Seen one side chain at a time: a minibinder for a RovC-like domain

The target was the T6SS transcription factor RovC-like DNA binding domain-containing protein from Alphaproteobacteria.

Target sequence: MTTPQLEPPVTDTPPPSDTLTDYDRLHLVTYLRLLDAEADGADPDEVARIVLRIDPAREPERARHAHATHLARAQWMSRVGYRHLLQQGMH

Starting minibinder, 93 residues: SPEGSLLARRKRARRRVARAIHARLRRIDTLLSLSEAGDGGDAERYRQQALSLIERTIMLALVYLFQFRDMPGAREDKVAWVGEARRYRRREA

Backbone model:
Amino acid sequence: MTTPQLEPPVTDTPPPSDTLTDYDRLHLVTYLRLLDAEADGADPDEVARIVLRIDPAREPERARHAHATHLARAQWMSRVGYRHLLQQGMH
Amino acid sequence: SPEGSLLARRKRARRRVARAIHARLRRIDTLLSLSEAGDGGDAERYRQQALSLIERTIMLALVYLFQFRDMPGAREDKVAWVGEARRYRRREA
């Protein structure tokens, strides 16, 4: 069973899927940090630097792309994907 | 000892996450109360904030279980918190 890590390495884009992936399970904490930051109105460049460990001063397009794709996946997780985890742990 | 230090760090982390979950549940209750007291635009804004926080709190409770499932009471804590968060969600429906 894949356990969430605090700061797992990120790819530029989460693997696309209609279902929960091992990448998603590994990155649950990353997704939560992205969602909390978005709710607080945090600067996307600062979020990319701190949460994704991508320096927007050096790699501005990569930082913006990775932030956008991971935030979108985190939002899907918050609406849909977490239910798969609840079904596995709801007894 | 290194083993004792690791366990102590894990117990502190568990308590920190538990406190965060409790604080979020109280904030959800506050946001829903503000939504009920507010007029149209304010009410909807607070409602959306509460829904977002409910979803994020359930996700945090799942992370808690995965991180601490080897410790006594962790599953029971998760069940209680998810149940409370889901009751809040049902009330605004």

The structures were modeled and nothing was measured, so read every effect on binding as a prediction.

The first step was Gln67Ser, in the binder's second helix, where the glutamine formed a hydrogen bond to the backbone of target Pro4. Predicted binding was greatly reduced relative to the starting design, which remained the baseline. The variant could not be placed reliably on the target. Serine can also form hydrogen bonds, but it was probably too short to reach the same partner.

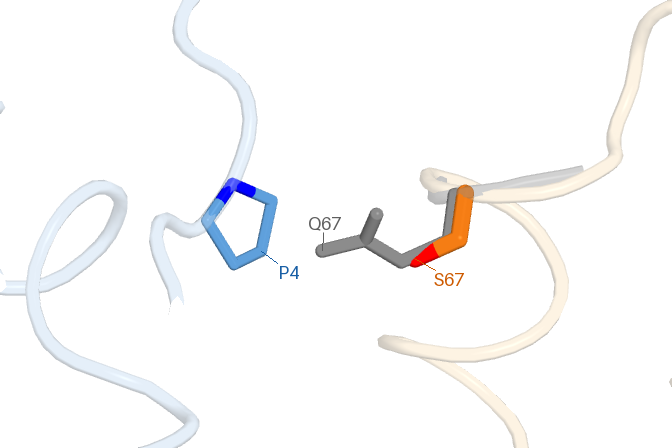
Gln67Ser laid onto the baseline pose, with the old side chain in gray, the new one in orange and target Pro4 in blue. These views use one predicted model apiece and draw its polar contacts as dashes; some don't hold up in repeat predictions, and the text doesn't count them.

Met59Leu changed a second-helix residue that nestled against target Leu32, Leu35, Met77 and Ser78. The variant ranked far lower and was set aside. Leucine kept those neighbors and added target Tyr31, so the contacts alone do not explain the loss. Possibly the flexible, unbranched methionine fitted this largely hydrophobic patch in a way that a branched side chain could not.

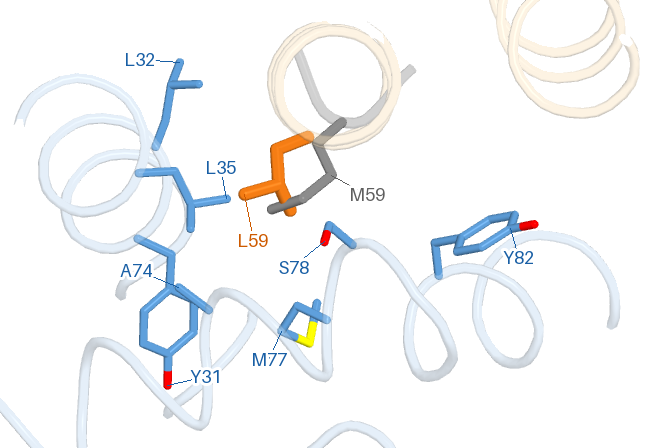
Met59Leu among target Tyr31, Leu32, Leu35, Met77 and Ser78.

Next door, Leu60Ile replaced a leucine that rested on target Leu32. Predicted affinity decreased sharply, and the leucine stayed. No dependable model of the complex emerged. The two side chains are equal in size, but isoleucine branches closer to the backbone, which may have disturbed either the packing or the helix.

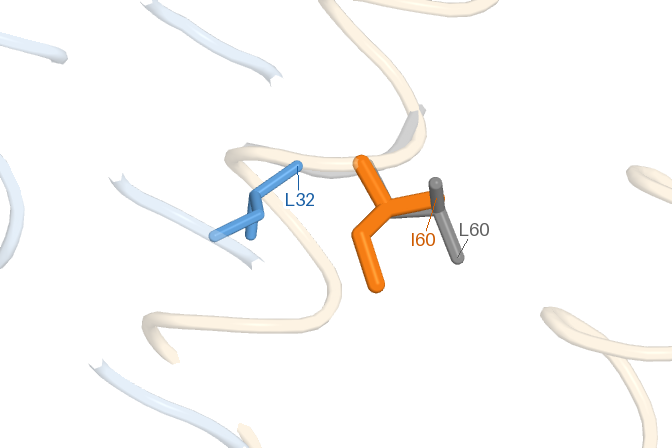
Leu60Ile laid onto the baseline pose beside target Leu32.

In the binder's first helix, Arg24Tyr exchanged an arginine that formed a salt bridge with target Asp36. The predicted effect was strongly negative, so the edit was dropped. The variant's position on the target was uncertain. Losing a positive charge near the aspartate may have contributed, as may the difficulty of accommodating a rigid ring.

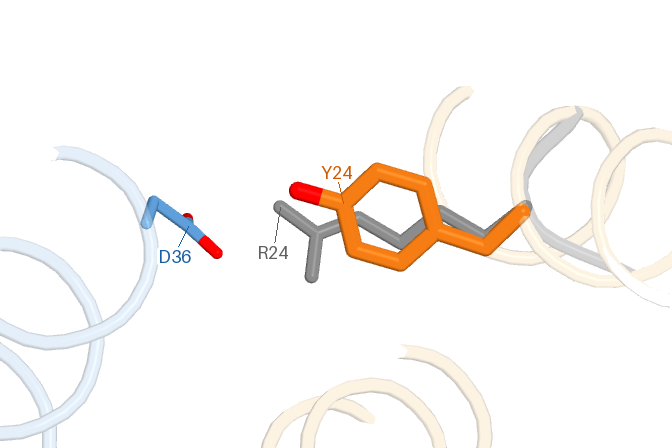
Arg24Tyr overlaid on the baseline pose near target Asp36.

Glu55Leu put a hydrophobic side chain in the second helix, where glutamate lay against target Ser78. This version ranked far worse, leaving the baseline as it was. It gave no trustworthy pose from which to read contacts. One plausible inference is that this spot, by the target's polar Ser78 and positively charged Arg79, suits an acidic group better than a greasy one.

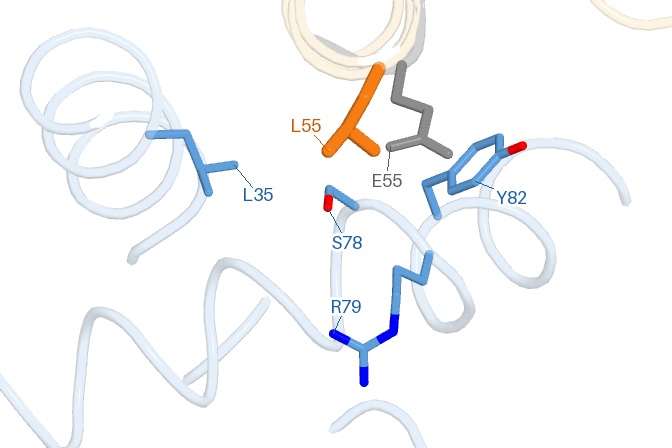
Glu55Leu laid onto the baseline pose, with target Leu35, Ser78, Arg79 and Tyr82.

The following step, Arg56Tyr, altered a second-helix arginine that leaned on target Leu35 and Asp36 and paired its charge with the aspartate. Predicted binding was much reduced, and arginine was retained. The variant had no well-defined placement. Arginine offers a hydrocarbon stem for packing and a charged tip for a salt bridge, a combination that tyrosine presumably could not replace.

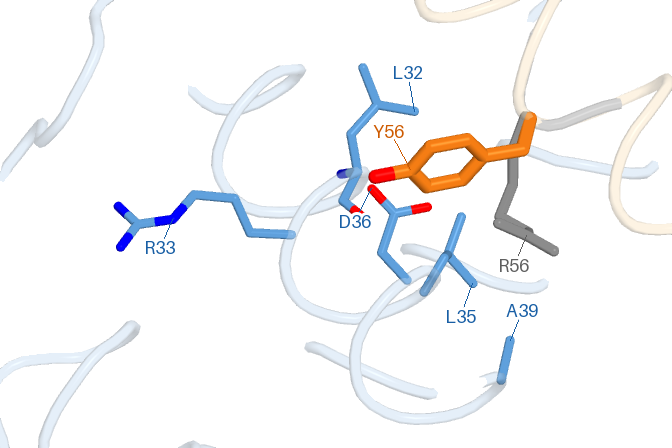
Arg56Tyr overlaid on the baseline pose, with target Leu32, Leu35, Asp36 and Ala39.

Arg89Gly removed a third-helix side chain that hydrogen-bonded to target Tyr82 but also sat near the like charge of target Arg83. The result ranked far below the baseline and was discarded. How it would sit on the target was unclear. Any relief from repulsion was apparently outweighed, perhaps by the missing hydrogen bond or by glycine's tendency to loosen a helix.

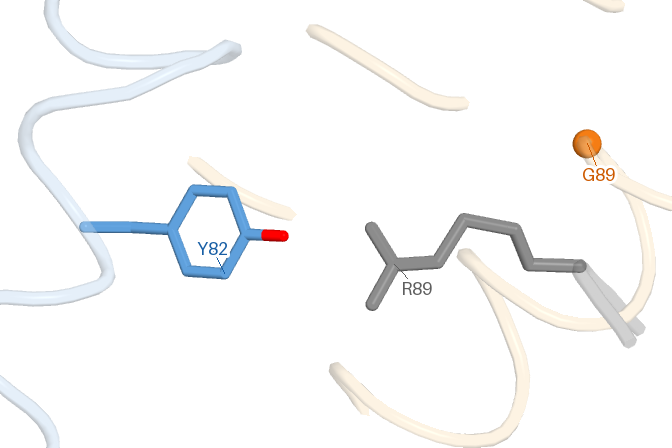
Arg89Gly beside target Tyr82.

Back in the second helix, Phe66Ile replaced a ring that contacted target Met1, Pro4 and Leu85. There was a large decrease in predicted affinity, so phenylalanine stayed. Isoleucine touched target Thr3, Pro4 and Met90, while binder Met59 lost its contact with target Leu35. The smaller side chain no longer reached target Leu85, suggesting that the broad ring helped seat the helix.

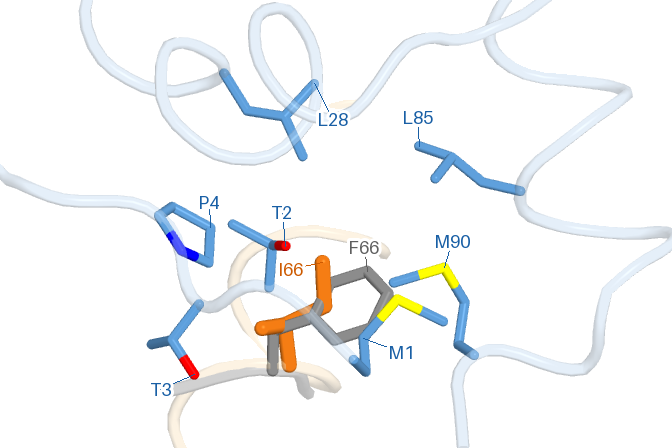
Phe66Ile with target Met1, Thr3, Pro4, Leu85 and Met90.

Arg86Glu reversed the charge of a third-helix residue that had no consistent contact with the target. Predicted binding was greatly improved, and this variant became the baseline. The glutamate hydrogen-bonded to target Tyr82 and lay against it, and binder Gln67 gained packing with target Pro4. A carboxylate is a good acceptor for a tyrosine hydroxyl, which likely helped. Negative charge may also suit the neighborhood of target Arg83, although no salt bridge appeared.

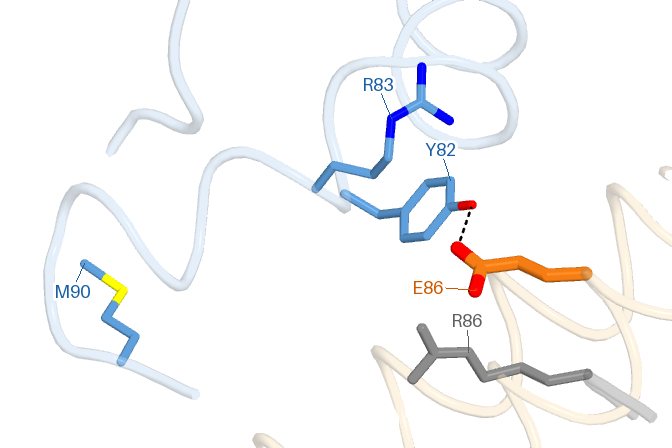
Arg86Glu with target Tyr82, Arg83 and Met90.

With binder Glu86 in place, Arg56Tyr came up again. Here the arginine touched target Leu35, Asp36 and Ala39 and still formed its salt bridge to Asp36. Once more the predicted effect was strongly negative, and the edit was not kept. The complex again lacked a reliable arrangement, implying that the gain in the third helix could not make up for this change in the second.

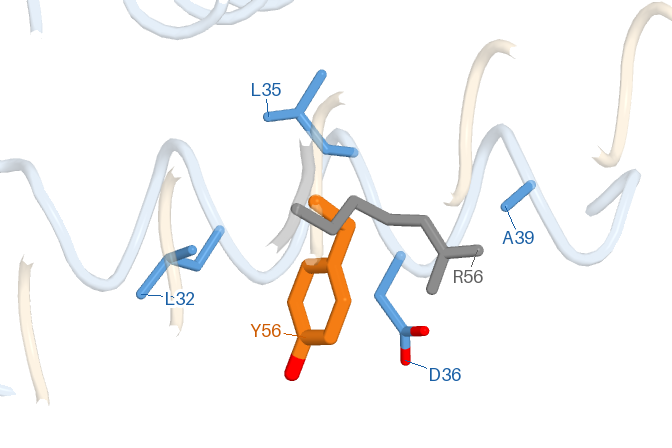
Arg56Tyr in the Glu86 binder, with target Leu32, Leu35, Asp36 and Ala39.

Ile58Leu moved the branch point of a second-helix side chain that sat against target Tyr82. It ranked far worse and went no further. Leucine still touched that tyrosine, but contacts shifted elsewhere. Binder Met59, Phe66 and Gln67 lost packing with target Ala74, Arg25 and Pro4, respectively, while binder Phe66, Lys78 and Arg89 gained it with target Met1, Leu86 and Tyr82. A small difference in shape may have altered how the whole binder settled.

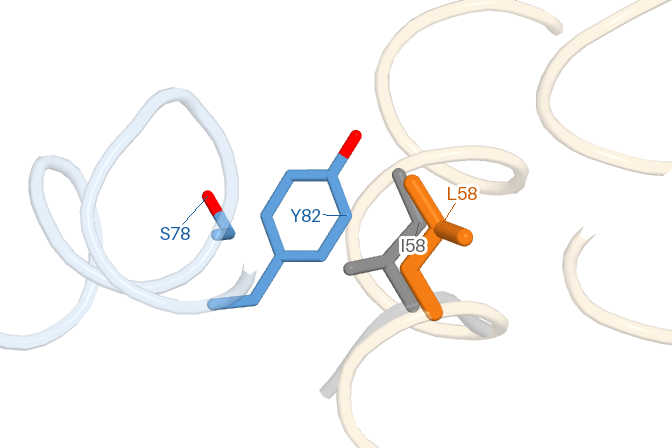
Ile58Leu beside target Ser78 and Tyr82.

Ser52Trp enlarged a second-helix residue that only grazed target Ala39. Predicted binding was essentially unchanged, and the baseline kept its serine. Tryptophan made fuller contact with that alanine, and binder Ile58 reached target Ser78. However, binder Met59 lost touch with target Ser78, and the salt bridge from binder Arg24 to target Asp36 disappeared. These changes may have offset one another, or each may have mattered little.

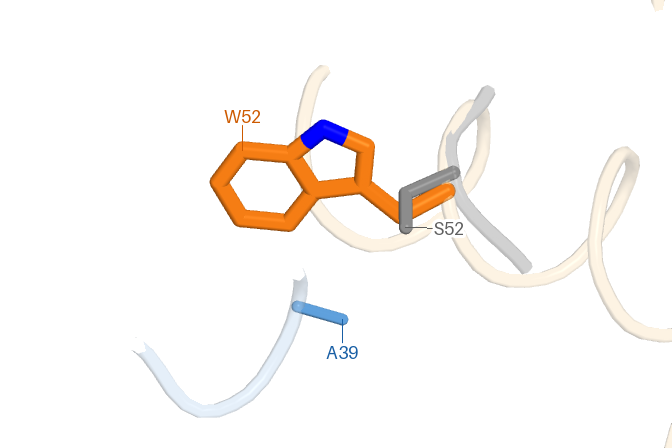
Ser52Trp next to target Ala39.

Arg69Asp flipped the charge of a binder loop residue that brushed target Met1. The variant ranked about level with the baseline and was not adopted. Aspartate made similarly faint contact with that methionine. With so little involvement in the interface, this position probably had no strong preference for either charge.

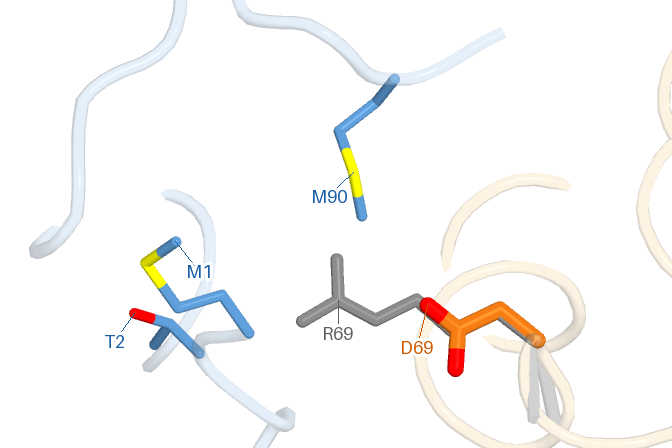
Arg69Asp with target Met1, Thr2 and Met90.

Arg56Asn placed a short, neutral amide where the second-helix arginine spanned target Leu35, Asp36 and Ala39. Predicted affinity decreased steeply, so arginine remained. No convincing bound pose was found. Since a small polar residue fared poorly here just as a large aromatic one had, the likelier common cause was the loss of arginine's reach and its charge pairing with target Asp36.

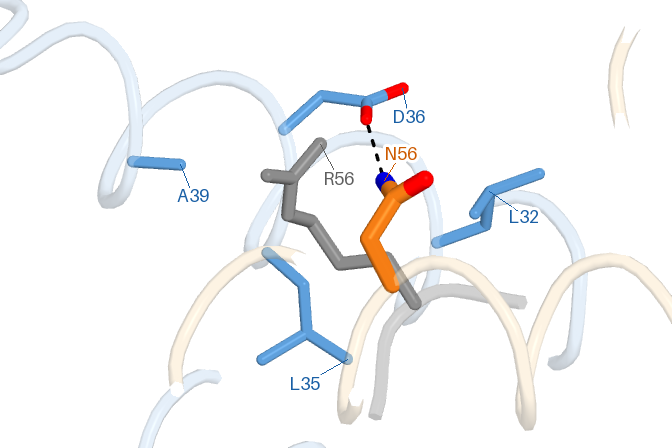
Arg56Asn with target Leu32, Leu35, Asp36 and Ala39.

In the third helix, Lys78Phe replaced a lysine in marginal contact with target Leu85 and His91. This design ranked higher and became the baseline, carrying Arg86Glu with it. The ring settled against target Leu85 and Leu86, and covering those hydrophobic side chains is a likely reason for the gain.

Other contacts moved as well. Binder Arg75 gave up packing with target His91 and hydrogen-bonded to the backbone of target Leu85, binder Phe66 reached target Leu20, and binder Ile58 took over from Met59 against target Ser78. The salt bridge between binder Arg24 and target Asp36 was lost, which suggests that this bridge alone did not account for the Arg24Tyr result.

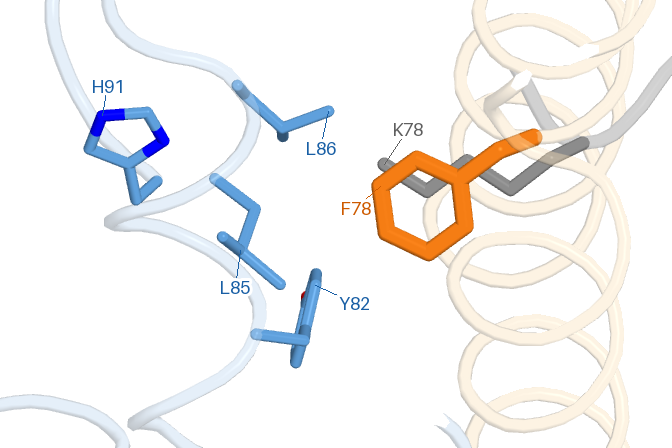
Lys78Phe with target Tyr82, Leu85, Leu86 and His91.

Glu55Asp shortened the second-helix glutamate, which in this baseline touched target Ser78 and Arg79 and formed a salt bridge with the latter. The predicted effect was roughly neutral, and glutamate was kept. Aspartate preserved both the serine contact and the salt bridge. Taken with the earlier leucine variant, this suggests that charge mattered more here than length.

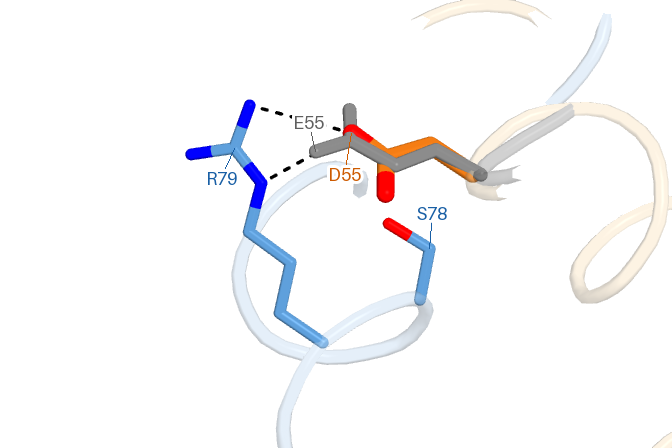
Glu55Asp beside target Ser78 and Arg79.

Val82Glu introduced a charge in the third helix, where valine rested against target Tyr82 and Leu86. Predicted affinity stayed about the same, and the baseline did not change. Glutamate kept both neighbors, probably through the hydrocarbon part of its side chain. Binder Leu62 gained contact with target Met77, while binder Leu65 touched target Met90 and binder Arg69 hydrogen-bonded to its backbone. In what may have been an even trade, binder Glu55 lost packing with target Ser78, and target Leu85 lost its hydrogen bond from binder Arg75 and its packing with binder Phe78.

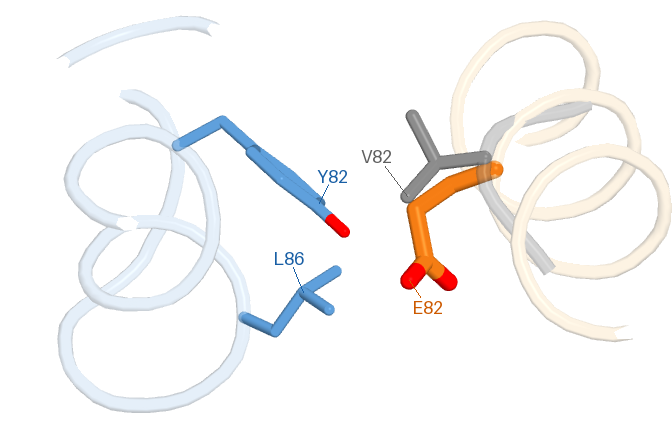
Val82Glu next to target Tyr82 and Leu86.

The best design overall was Lys78Phe/Arg86Glu, which ranked far better than the start and had a confidently predicted interface.

Final sequence: SPEGSLLARRKRARRRVARAIHARLRRIDTLLSLSEAGDGGDAERYRQQALSLIERTIMLALVYLFQFRDMPGAREDFVAWVGEAERYRRREA

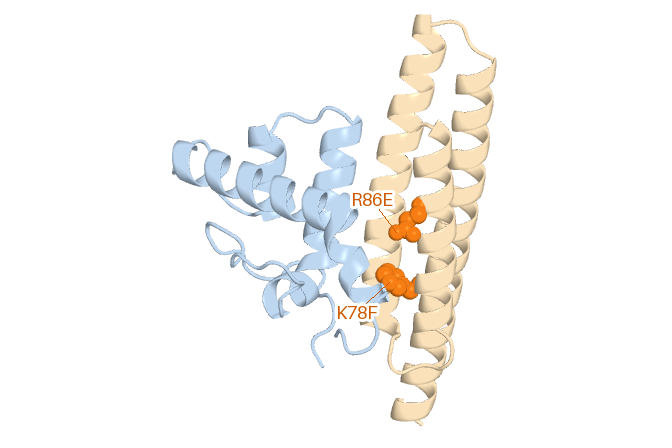
The whole final complex, with the target in pale blue, the binder in pale orange and the Lys78Phe/Arg86Glu side chains as orange spheres.

For this target, the predictions favor a binder whose second helix presents a closely fitted hydrophobic face. In the final model, binder Met59 sat among target Tyr31, Leu32, Leu35, Ala74 and Met77, flanked by binder Ile58 on target Tyr82 and binder Leu60 on target Leu32. Binder Phe66 reached from target Pro4 to Leu28 and Leu85. Shape appeared to count, because even another hydrophobic residue at each of these binder positions sharply reduced predicted binding. Binder Leu62 and Val63 completed the face but were never edited.

Around that core, the predictions favor arginine at binder position 56 for target Asp36, and either acidic residue at binder position 55 for target Arg79. In the third helix they favor glutamate at position 86 to hydrogen-bond with target Tyr82, and phenylalanine at position 78 to cover target Leu85 and Leu86. Binder positions 52, 69 and 82 tolerated the edits tried without a predicted benefit. The changes to avoid, according to the models, are reshaping the hydrophobic core, removing the charge at binder position 55 or 56, cutting back binder Gln67 or Arg89, and putting tyrosine in place of binder Arg24.